On the transcriptional regulatory protein DegU, the surface of interest lies in the N-terminal part of the chain, where two helices, a short strand and neighbouring loops come together. The binder is a nanobody, whose three variable loops are called CDR1, CDR2 and CDR3. All structures and binding effects here come from computed models of the complex, and none is measured.

Target sequence: MTTVLIEDYALLRVAIQHVLERVRNAEDILAISPAHLLNMPGSINRPVELLVVGCSGVAEPDIGLLSQAMALFMPRLVLALYSVLDQSVMAACARAGVAGYLPKASSPDALAAAVSLVLAGGECYPQPAARLLGASQNPVQELRELTQRQEEILQLLVQGKTMREIGQHVGISVATVKSHARTLYWKLNARNQAEAAYIAVQMGLVRGSGKPGDST

Starting nanobody: QVQLQESGGGLVQAGGSLRLSCAASGNTSGTTSMGWFRQAPGKEREFVAAINLAFEVTYDADSVKGRFAISRDNAKNTVYLQMNSLKPEDTAVYYCAAIAGPRYASIADSYDYWGQGTQVTVSS

Predicted complex (target, then binder):
């Protein structure tokens, strides 16, 4: 069985390949750049079990790369990696049956675990996408539950409040707000406030900025 | 639950053409791919073609590449298999199938829903 890895950044391609070798027992990995994909013959006469695609962070090229790679390799399973979470790419992946969408900045152990889960028939999306795909409850879910204080801070972050404004609203220091925000980002698998806000709204953890009482 | 209804099968002379249709109904919102399989008497079910609905990427088995084309009509929830340059070896029952979920494959085990099948017979 063949695994194909497509990643533009050479050092990261080598690092991801080493992680895949740990999970796949290292026998049949084709690691290439997007440019090499464009120069490949029109067909590959090997079954591809897993296609791993490193996305550039720009939606149209990323969707094009995914489409081209899927057409060429006809893979059983697809895993997409992102530099910056893009909601349109994530939604397109979910609709296309891509089994996961996770950060390139993932630790090697986290990436290996995600690949193992995908190979076992699971899915690996940021918390909002996992719930859209019918995520089950488990002990890992418990570690991601928000405290009441964290839910309050998350609501204010979604509104675009600064850390100082949040501290004033909640009655705590800026340092304490930053500590809560860091824990929130970890629990949501978010790298910054913008990612946390997108994830929170998509997961239904907070109400969006829509008007109350507009139930018509 | 997705219900799949094939049509367009029949008898055709070698070198001729047929167009199969597969209409999907029911709760189709979770469907990620649709495809065609075929089974000749005494043989195992064989992959023919599939389309990924979100990316509109098509896949063809080597045995039909260049002769068969899968396509879709999004407005009608319908997938087509255009079959050209038909050979007696293409004689089989053709099945429409659909995947609901995060799997994408040319393998029958990935497919959750199946139609009843339509007979295609290619005479010499």
């Amino acid at each position: 069985m063949t695994t194909v890895l497509i990643e533009d950044y050479a050092l990261l391609r080598v690092a991801i390949q080493h992680v895949l070798e740990r999970v796949r027992n290292a026998e049949d990995i084709l690691a290439i750049s997007p440019a090499h994909l464009l120069n490949m013959p029109g067909s590959i006469n090997r079954p591809v079990e897993l296609l791993v695609v490193g996305c550039s962070g720009v939606a149209e090229p990323d969707i094009g790369l995914l489409s081209q790679a899927m057409a060429l390799f006809m893979p059983r399973l697809v895993l997409a990696l992102y530099s910056v979470l893009d909601q349109s790419v994530m939604a397109a992946c979910a609709r296309a049956g891509v089994a996961g969408y996770l950060p390139k900045a993932s630790s090697p152990d986290a990436l290996a675990a995600a690949v193992s889960l995908v190979l076992a028939g699971g899915e690996c999306y940021p918390q909002p996408a996992a719930r859209l795909l019918g995520a089950s409850q488990n002990p890992v879910q418990e570690l991601r539950e928000l405290t009441q204080r964290q839910e309050e801070i998350l609501q204010l972050l979604v509104q675009g409040k600064t850390m100082r404004e949040i501290g004033q609203h909640v009655g705590i220091s800026v340092a304490t707000v930053k500590s809560h925000a860091r824990t929130l980002y970890w629990k949501l698998n978010a790298r910054n406030q913008a990612e946390a806000a997108y994830i929170a709204v998509q997961m239904g953890l907070v109400r969006g900025s829509g008007k109350p009482g507009d139930s018509t | 639950q997705v219900q799949l209804q094939e049509s367009g099968g029949g008898l055709v002379q070698a070198g001729g053409s047929l167009r199969l249709s597969c209409a999907a109904s029911g709760n189709t919102s979770g469907t990620t791919s649709m495809g065609w399989f075929r089974q000749a008497p005494g043989k195992e079910r064989e992959f023919v073609a599939a389309i990924n609905l979100a990316f509109e990427v098509t896949y063809d088995a080597d045995s039909v590449k260049g002769r068969f084309a899968i396509s879709r009509d999004n407005a009608k929830n319908t997938v087509y298999l255009q079959m050209n340059s038909l050979k007696p070896e293409d004689t089989a029952v053709y099945y429409c199938a659909a995947i609901a979920g995060p799997r994408y494959a040319s393998i029958a085990d990935s497919y959750d829903y199946w139609g009843q099948g339509t007979q295609v017979t290619v005479s010499s």

Residues are numbered sequentially along each chain, without an antibody numbering scheme. Each candidate makes one replacement in the best design so far, initially the starting nanobody.

What's the verdict on Asn52Met, in CDR2? Unfavourable, with weaker predicted binding. A short polar amide gives way to a longer, flexible hydrophobic side chain. Neither the starting nanobody nor this candidate is placed reliably on DegU, so no contact can explain the result. Asn52 stays.

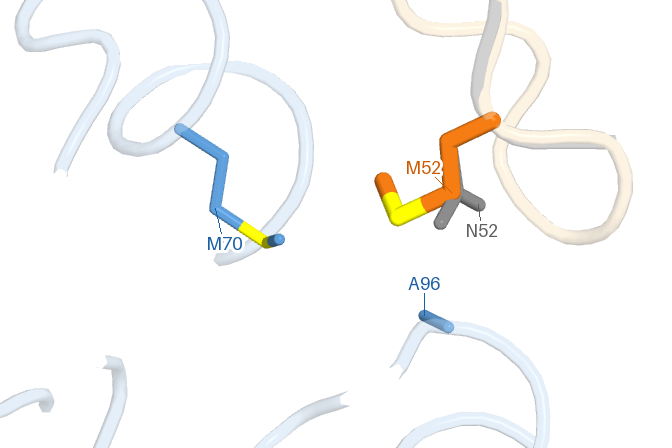
Asn52Met near target Met70 and Ala96, with the old binder laid onto the new pose, the old side chain gray, the new one orange and target residues blue. These views use one predicted model apiece and draw its polar contacts as dashes; some don't hold up in repeat predictions, and the text doesn't count them.

Say we put Thr32Trp into CDR1: gain, loss, or no real change in binding? A predicted loss. Tryptophan needs much more room than threonine, but with both poses uncertain, crowding is only a guess. Thr32 is kept.

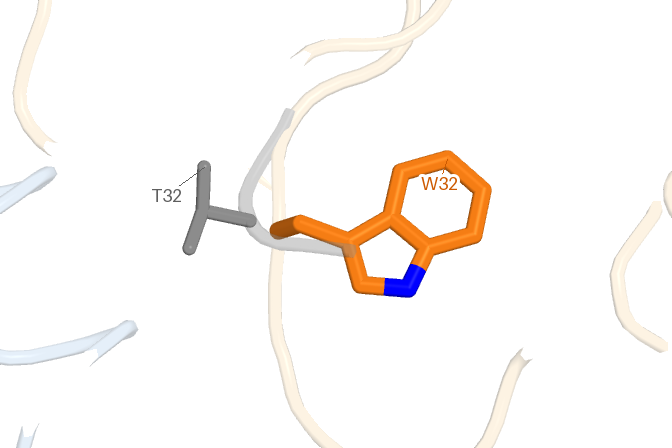
Thr32Trp with the binders overlaid and no target residue near enough to draw.

After Phe55Val, in CDR2, how well is this binder expected to bind? Probably less well than before. The position remains hydrophobic but gives up the reach and flat face of its ring. The models settle on no binding arrangement, and the replacement is dropped.

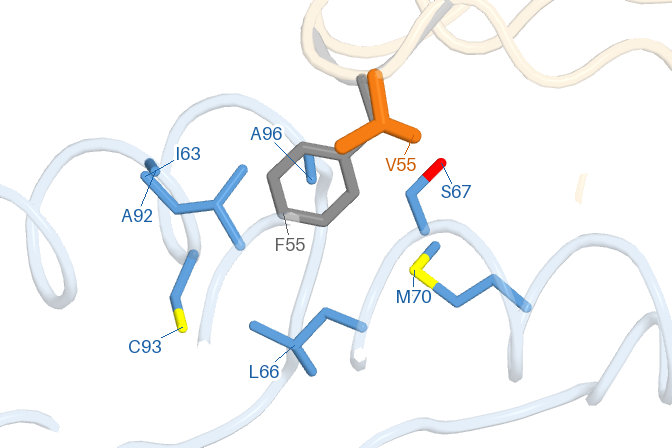
Phe55Val among target residues including Ile63, Leu66, Met70, Ala92 and Ala96.

Should I expect Phe55Thr to leave binding intact, or change it? Expect a change for the worse. Threonine is about the size of valine but carries a hydroxyl, so the position becomes both smaller and more polar than it is with phenylalanine. Its partners remain uncertain, and Phe55 stays.

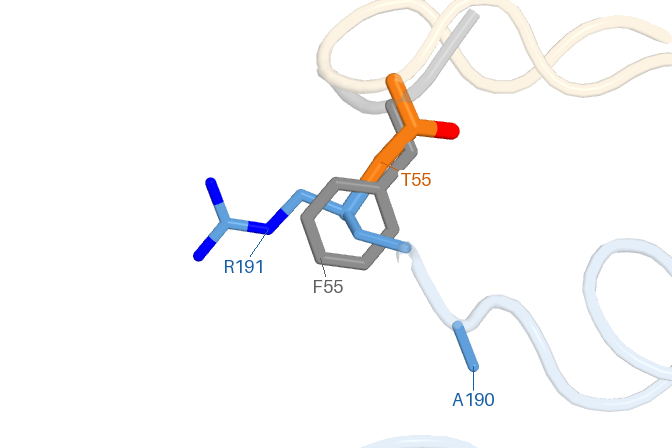
Phe55Thr in overlaid binders, near target Ala190 and Arg191.

What's the verdict on Phe55Ala? Unfavourable: modelled binding weakens, so phenylalanine is retained. Alanine, valine and threonine all fall short, which suggests that size or aromatic character matters here, although there is no dependable pose to show why.

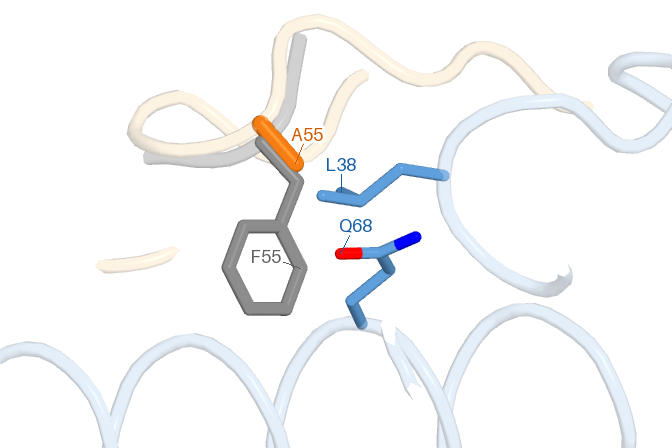
Phe55Ala in overlaid binders, near target Leu38 and Gln68.

Say CDR2 carries Ala54Ile: gain, loss, or no real change? A computed loss. A methyl group becomes a bulkier, branched side chain, and the added hydrophobic surface leaves the nanobody's placement unresolved. Ala54 remains.

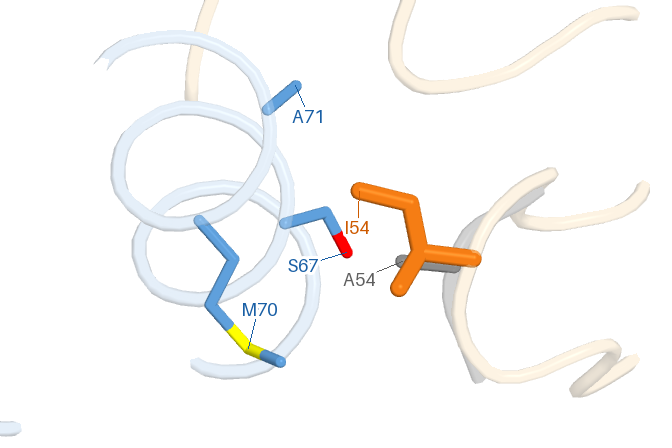
Ala54Ile in overlaid binders, beside target Ser67, Met70 and Ala71.

After Asn52Phe, how well does the nanobody bind? Probably less well, by the prediction, so asparagine stays. Like methionine, phenylalanine is larger and lacks the hydrogen-bonding amide. Either difference could matter, and the modelled complexes are too uncertain to separate them.

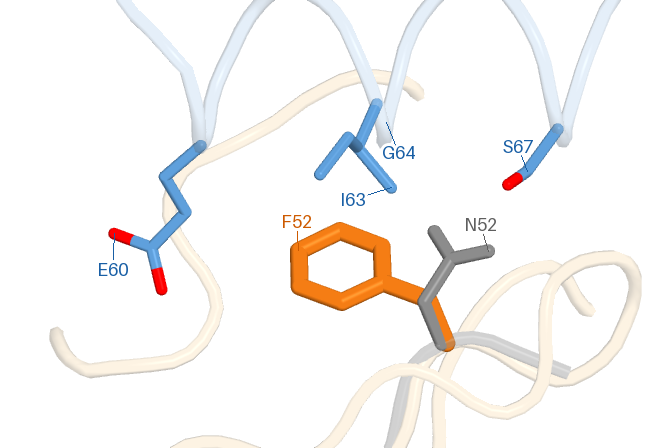
Asn52Phe in overlaid binders, near target Glu60, Ile63, Gly64 and Ser67.

Should I expect Tyr104Arg, in CDR3, to preserve binding or alter it? The prediction is a change for the worse. An aromatic ring is exchanged for a long, positively charged side chain, with no trustworthy contacts to interpret before or after. This candidate is set aside.

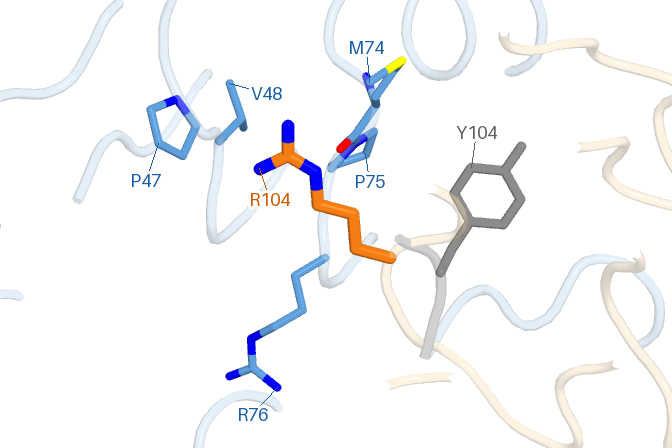
Tyr104Arg in overlaid binders, near target Pro47, Val48, Met74, Pro75 and Arg76.

What's the verdict on Ala54Phe? Unfavourable, with weaker computed binding. Taken with the isoleucine result, this suggests that the position prefers a small side chain, though the binding geometry is still undefined. Alanine is kept.

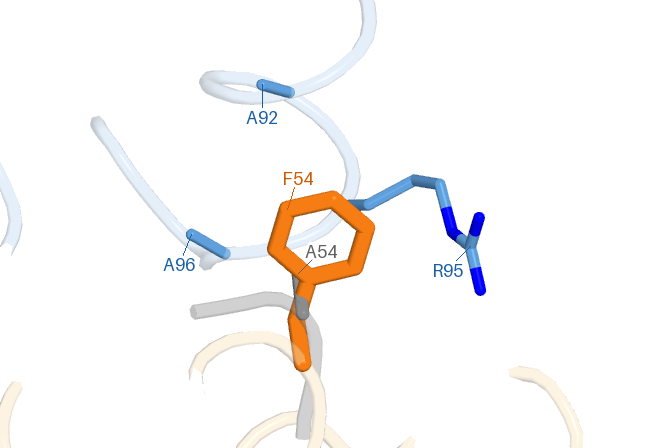
Ala54Phe beside target Ala92, Arg95 and Ala96.

Say we introduce Tyr104Glu: gain, loss, or no real change? A loss in the model, so it is not carried forward. Both a negative and a positive residue do worse than tyrosine, hinting that charge of either sign is unwelcome here. No reliable pose is available to check that inference.

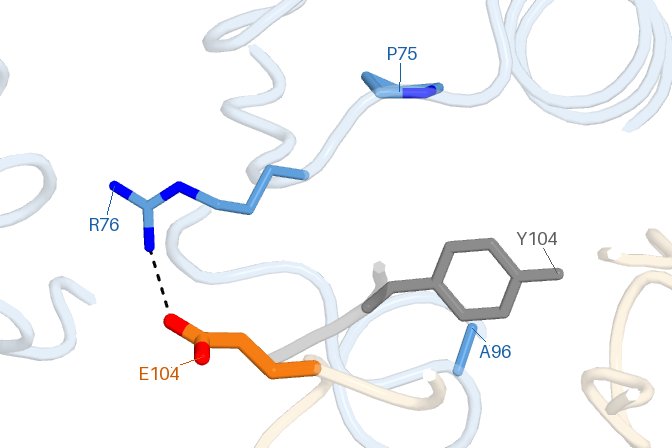
Tyr104Glu with target Pro75, Arg76 and Ala96.

After Val57Tyr, in CDR2, how well is the binder predicted to hold on? Probably less well than before. A compact hydrophobic residue becomes a large ring with a hydroxyl, but the placement is too doubtful to identify a cause. The starting nanobody is still the best design so far.

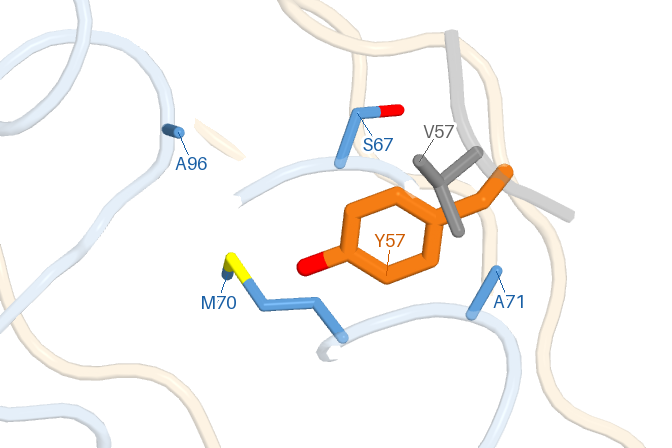
Val57Tyr near target Ser67, Met70, Ala71 and Ala96.

Should I expect Ser110Asp, in CDR3, to leave binding intact, or change it? Expect a large change for the better. With serine the nanobody has no settled placement, whereas with aspartate it takes a defined pose, in which Asp110 rests against target Arg76 and forms a salt bridge with it. Pairing a negative carboxylate with that positive side chain plausibly anchors the loop in a way that a neutral hydroxyl cannot. Ser110Asp is carried forward.

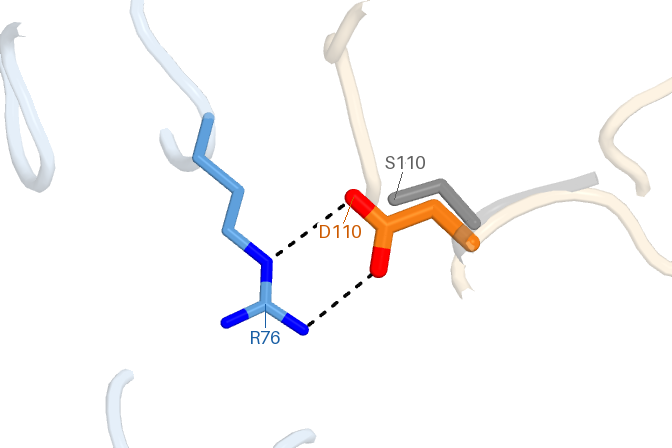
Ser110Asp beside target Arg76.

What's the verdict on Pro102Arg, in CDR3? Neutral: predicted binding is about the same as for the Ser110Asp design. Proline lies against target Ala99 and Glu123, and arginine keeps both contacts while also reaching Gly97. Despite the opposite charges, no salt bridge with Glu123 appears, which may be why the longer side chain brings no clear benefit. Pro102 stays.

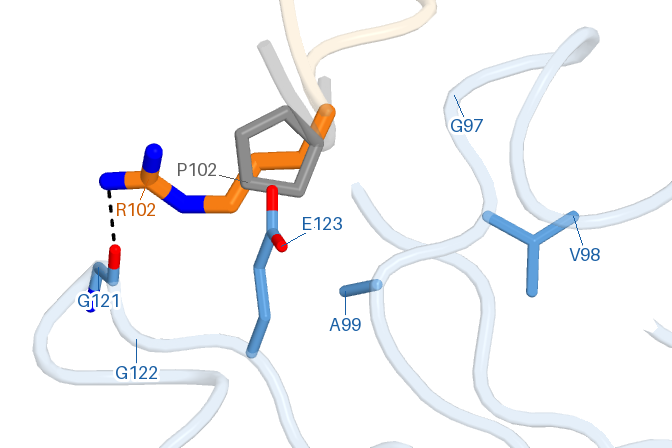
Pro102Arg among target residues including Gly97, Ala99 and Glu123.

Say the binder receives Asn52Tyr: gain, loss, or no real change? A large predicted loss. Asn52 sits against target Ala96 and hydrogen-bonds to its backbone, while with tyrosine the nanobody no longer has a dependable pose. The likely reading is that a short amide fits close to the target's main chain where a larger residue cannot, which also agrees with the methionine and phenylalanine results. Asn52 is retained.

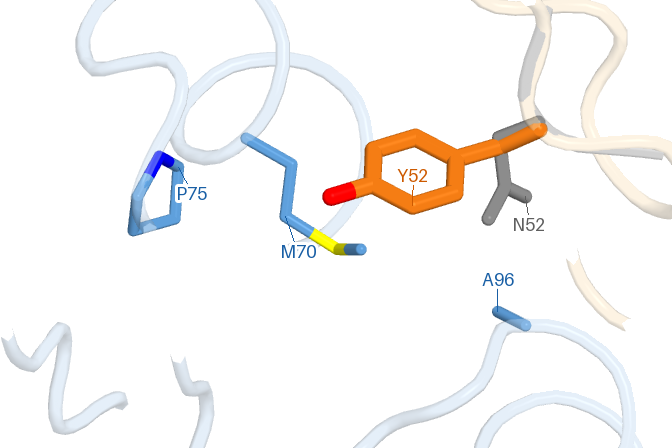
Asn52Tyr laid onto the earlier design's pose, near target Met70, Pro75 and Ala96.

After Tyr104Ile, how well does this binder bind? Probably far better than before, according to the model. Tyrosine contacts target Met70 and Pro75. Isoleucine keeps Met70, leaves Pro75 and meets Val78 and Gly97, while the hydrogen bond between its backbone and that of target Arg76 persists.

Elsewhere, binder Asn52 now touches target Met70, and binder Arg103 gains a main-chain hydrogen bond with target Gly97 and, in this model, is no longer close to the like charge of Arg76. A branched, nonpolar side chain seems to fit this hydrophobic spot better than tyrosine or a charged residue, letting the loop seat more closely. Tyr104Ile joins Ser110Asp in the best design so far.

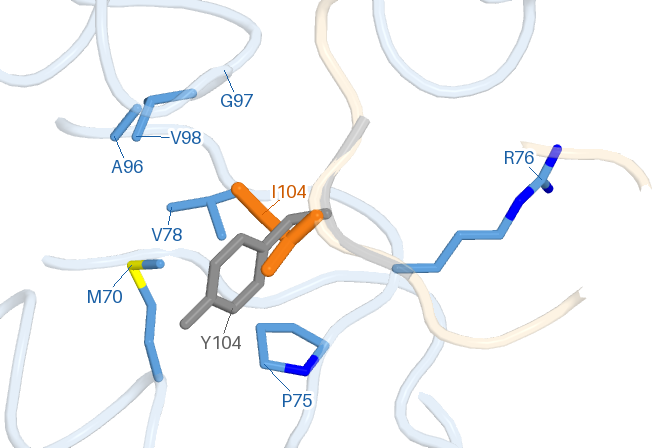
Tyr104Ile among target residues including Met70, Pro75, Arg76, Val78 and Gly97.

Should I expect Ala105Pro, in CDR3, to preserve binding or alter it? Expect it to become much worse. Alanine only grazes target Pro75 and Arg76, and proline makes no consistent target contact. Although binder Ile104 picks up contact with Arg76, binder Asn52 and Tyr59 both lose touch with target Met70, and Tyr59 loses its hydrogen bond to that residue's backbone. Proline restricts the main chain and removes its NH group, so it may reshape the loop and disturb the wider interface. Ala105 stays.

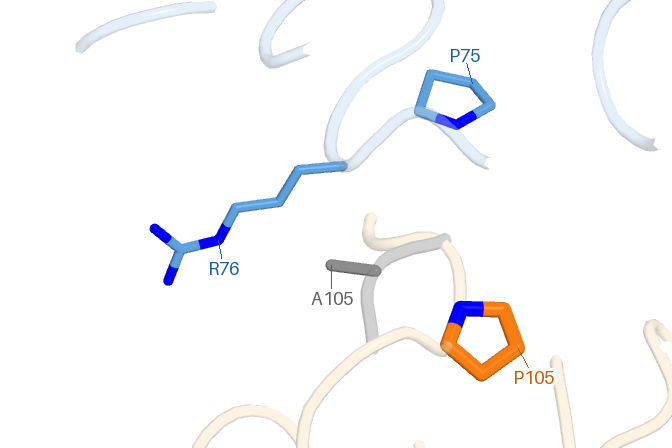
Ala105Pro near target Pro75 and Arg76.

What's the verdict on Val57Asn? Strongly unfavourable, with much weaker predicted binding. Valine nestles against target Ser67 and Ala71. Asparagine keeps the Ala71 contact and hydrogen-bonds to the Ser67 backbone, but binder Asn52 and Tyr59 again lose their contacts with target Met70, including Tyr59's hydrogen bond. The new bond apparently cannot make up for the disrupted packing. Since tyrosine also does worse, a compact nonpolar residue seems to suit the position, and Val57 is kept.

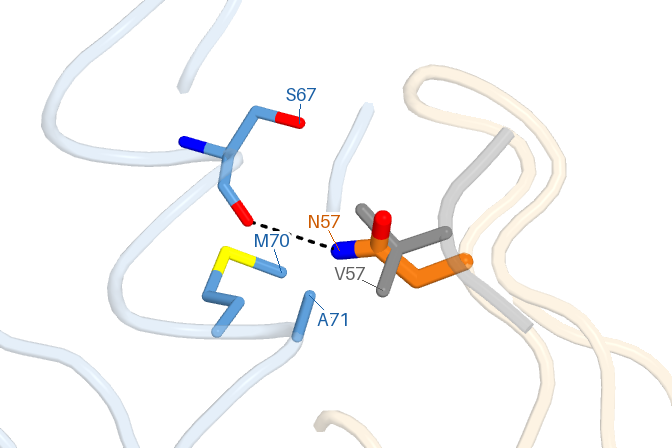
Val57Asn beside target Ser67, Met70 and Ala71.

Say we put Tyr59Trp into CDR2: gain, loss, or no real change? A predicted gain. Tyrosine lies against target Met70 and Met74 and hydrogen-bonds to the Met70 backbone. Tryptophan preserves these interactions and extends both packing and backbone hydrogen bonding to Ala71. Its broader ring probably covers more of this nonpolar helix end while still offering a hydrogen-bond donor. The replacement is carried forward.

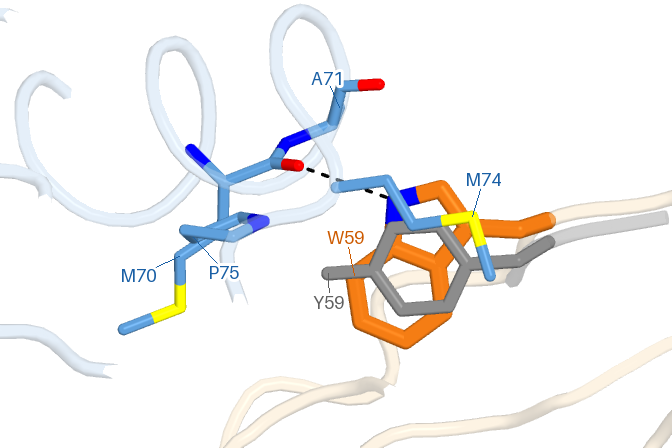
Tyr59Trp with target Met70, Ala71, Met74 and Pro75.

The best design overall is Tyr59Trp + Tyr104Ile + Ser110Asp. It has a confidently modelled interface and is predicted to bind far better than the starting nanobody.

Final sequence: QVQLQESGGGLVQAGGSLRLSCAASGNTSGTTSMGWFRQAPGKEREFVAAINLAFEVTWDADSVKGRFAISRDNAKNTVYLQMNSLKPEDTAVYYCAAIAGPRIASIADDYDYWGQGTQVTVSS

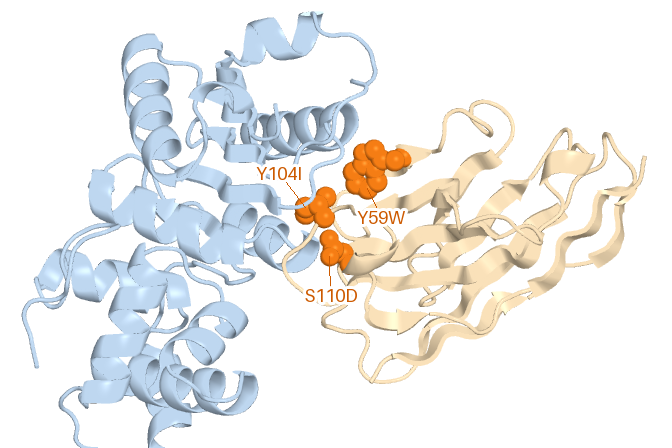
The whole final complex, with DegU pale blue, the nanobody pale orange and the side chains that differ from the start as orange spheres.

The predictions favour a binder that covers DegU's hydrophobic surface around Met70 and Ala96, hydrogen-bonds to the exposed backbone nearby, and offers a negative charge to Arg76. In CDR3, that means aspartate at 110 for the salt bridge and a branched hydrophobic residue at 104, where isoleucine in the final model meets target Met70, Val78, Ala96, Gly97 and Val98. The backbones of binder Arg103, Ile104 and Ala105 bond to those of target Gly97, Arg76 and Pro75, respectively, so the loop's shape probably matters too. Arg103 is again near Arg76 in this model, so that pairing of like charges appears tolerable.

In CDR2, the models favour a short amide at 52 for the target Ala96 backbone, a small residue at 54 against Arg95 and Ala96, and phenylalanine at 55 across Ile63, Leu66, Met70, Ala92 and Ala96. They also favour compact, nonpolar valine at 57 and a broad aromatic hydrogen-bond donor at 59. Binder Thr32 adds contact with target Ala96 and Gly97, framework Phe47 touches target Met74, and position 102 accepts proline or arginine about equally.

The predictions argue most strongly against tyrosine at 52, asparagine at 57 and proline at 105. They also disfavour the bulkier residues tried at 32, 52, 54 and 57, smaller ones at 55, and either charge at 104, although those comparisons come from candidates with uncertain poses.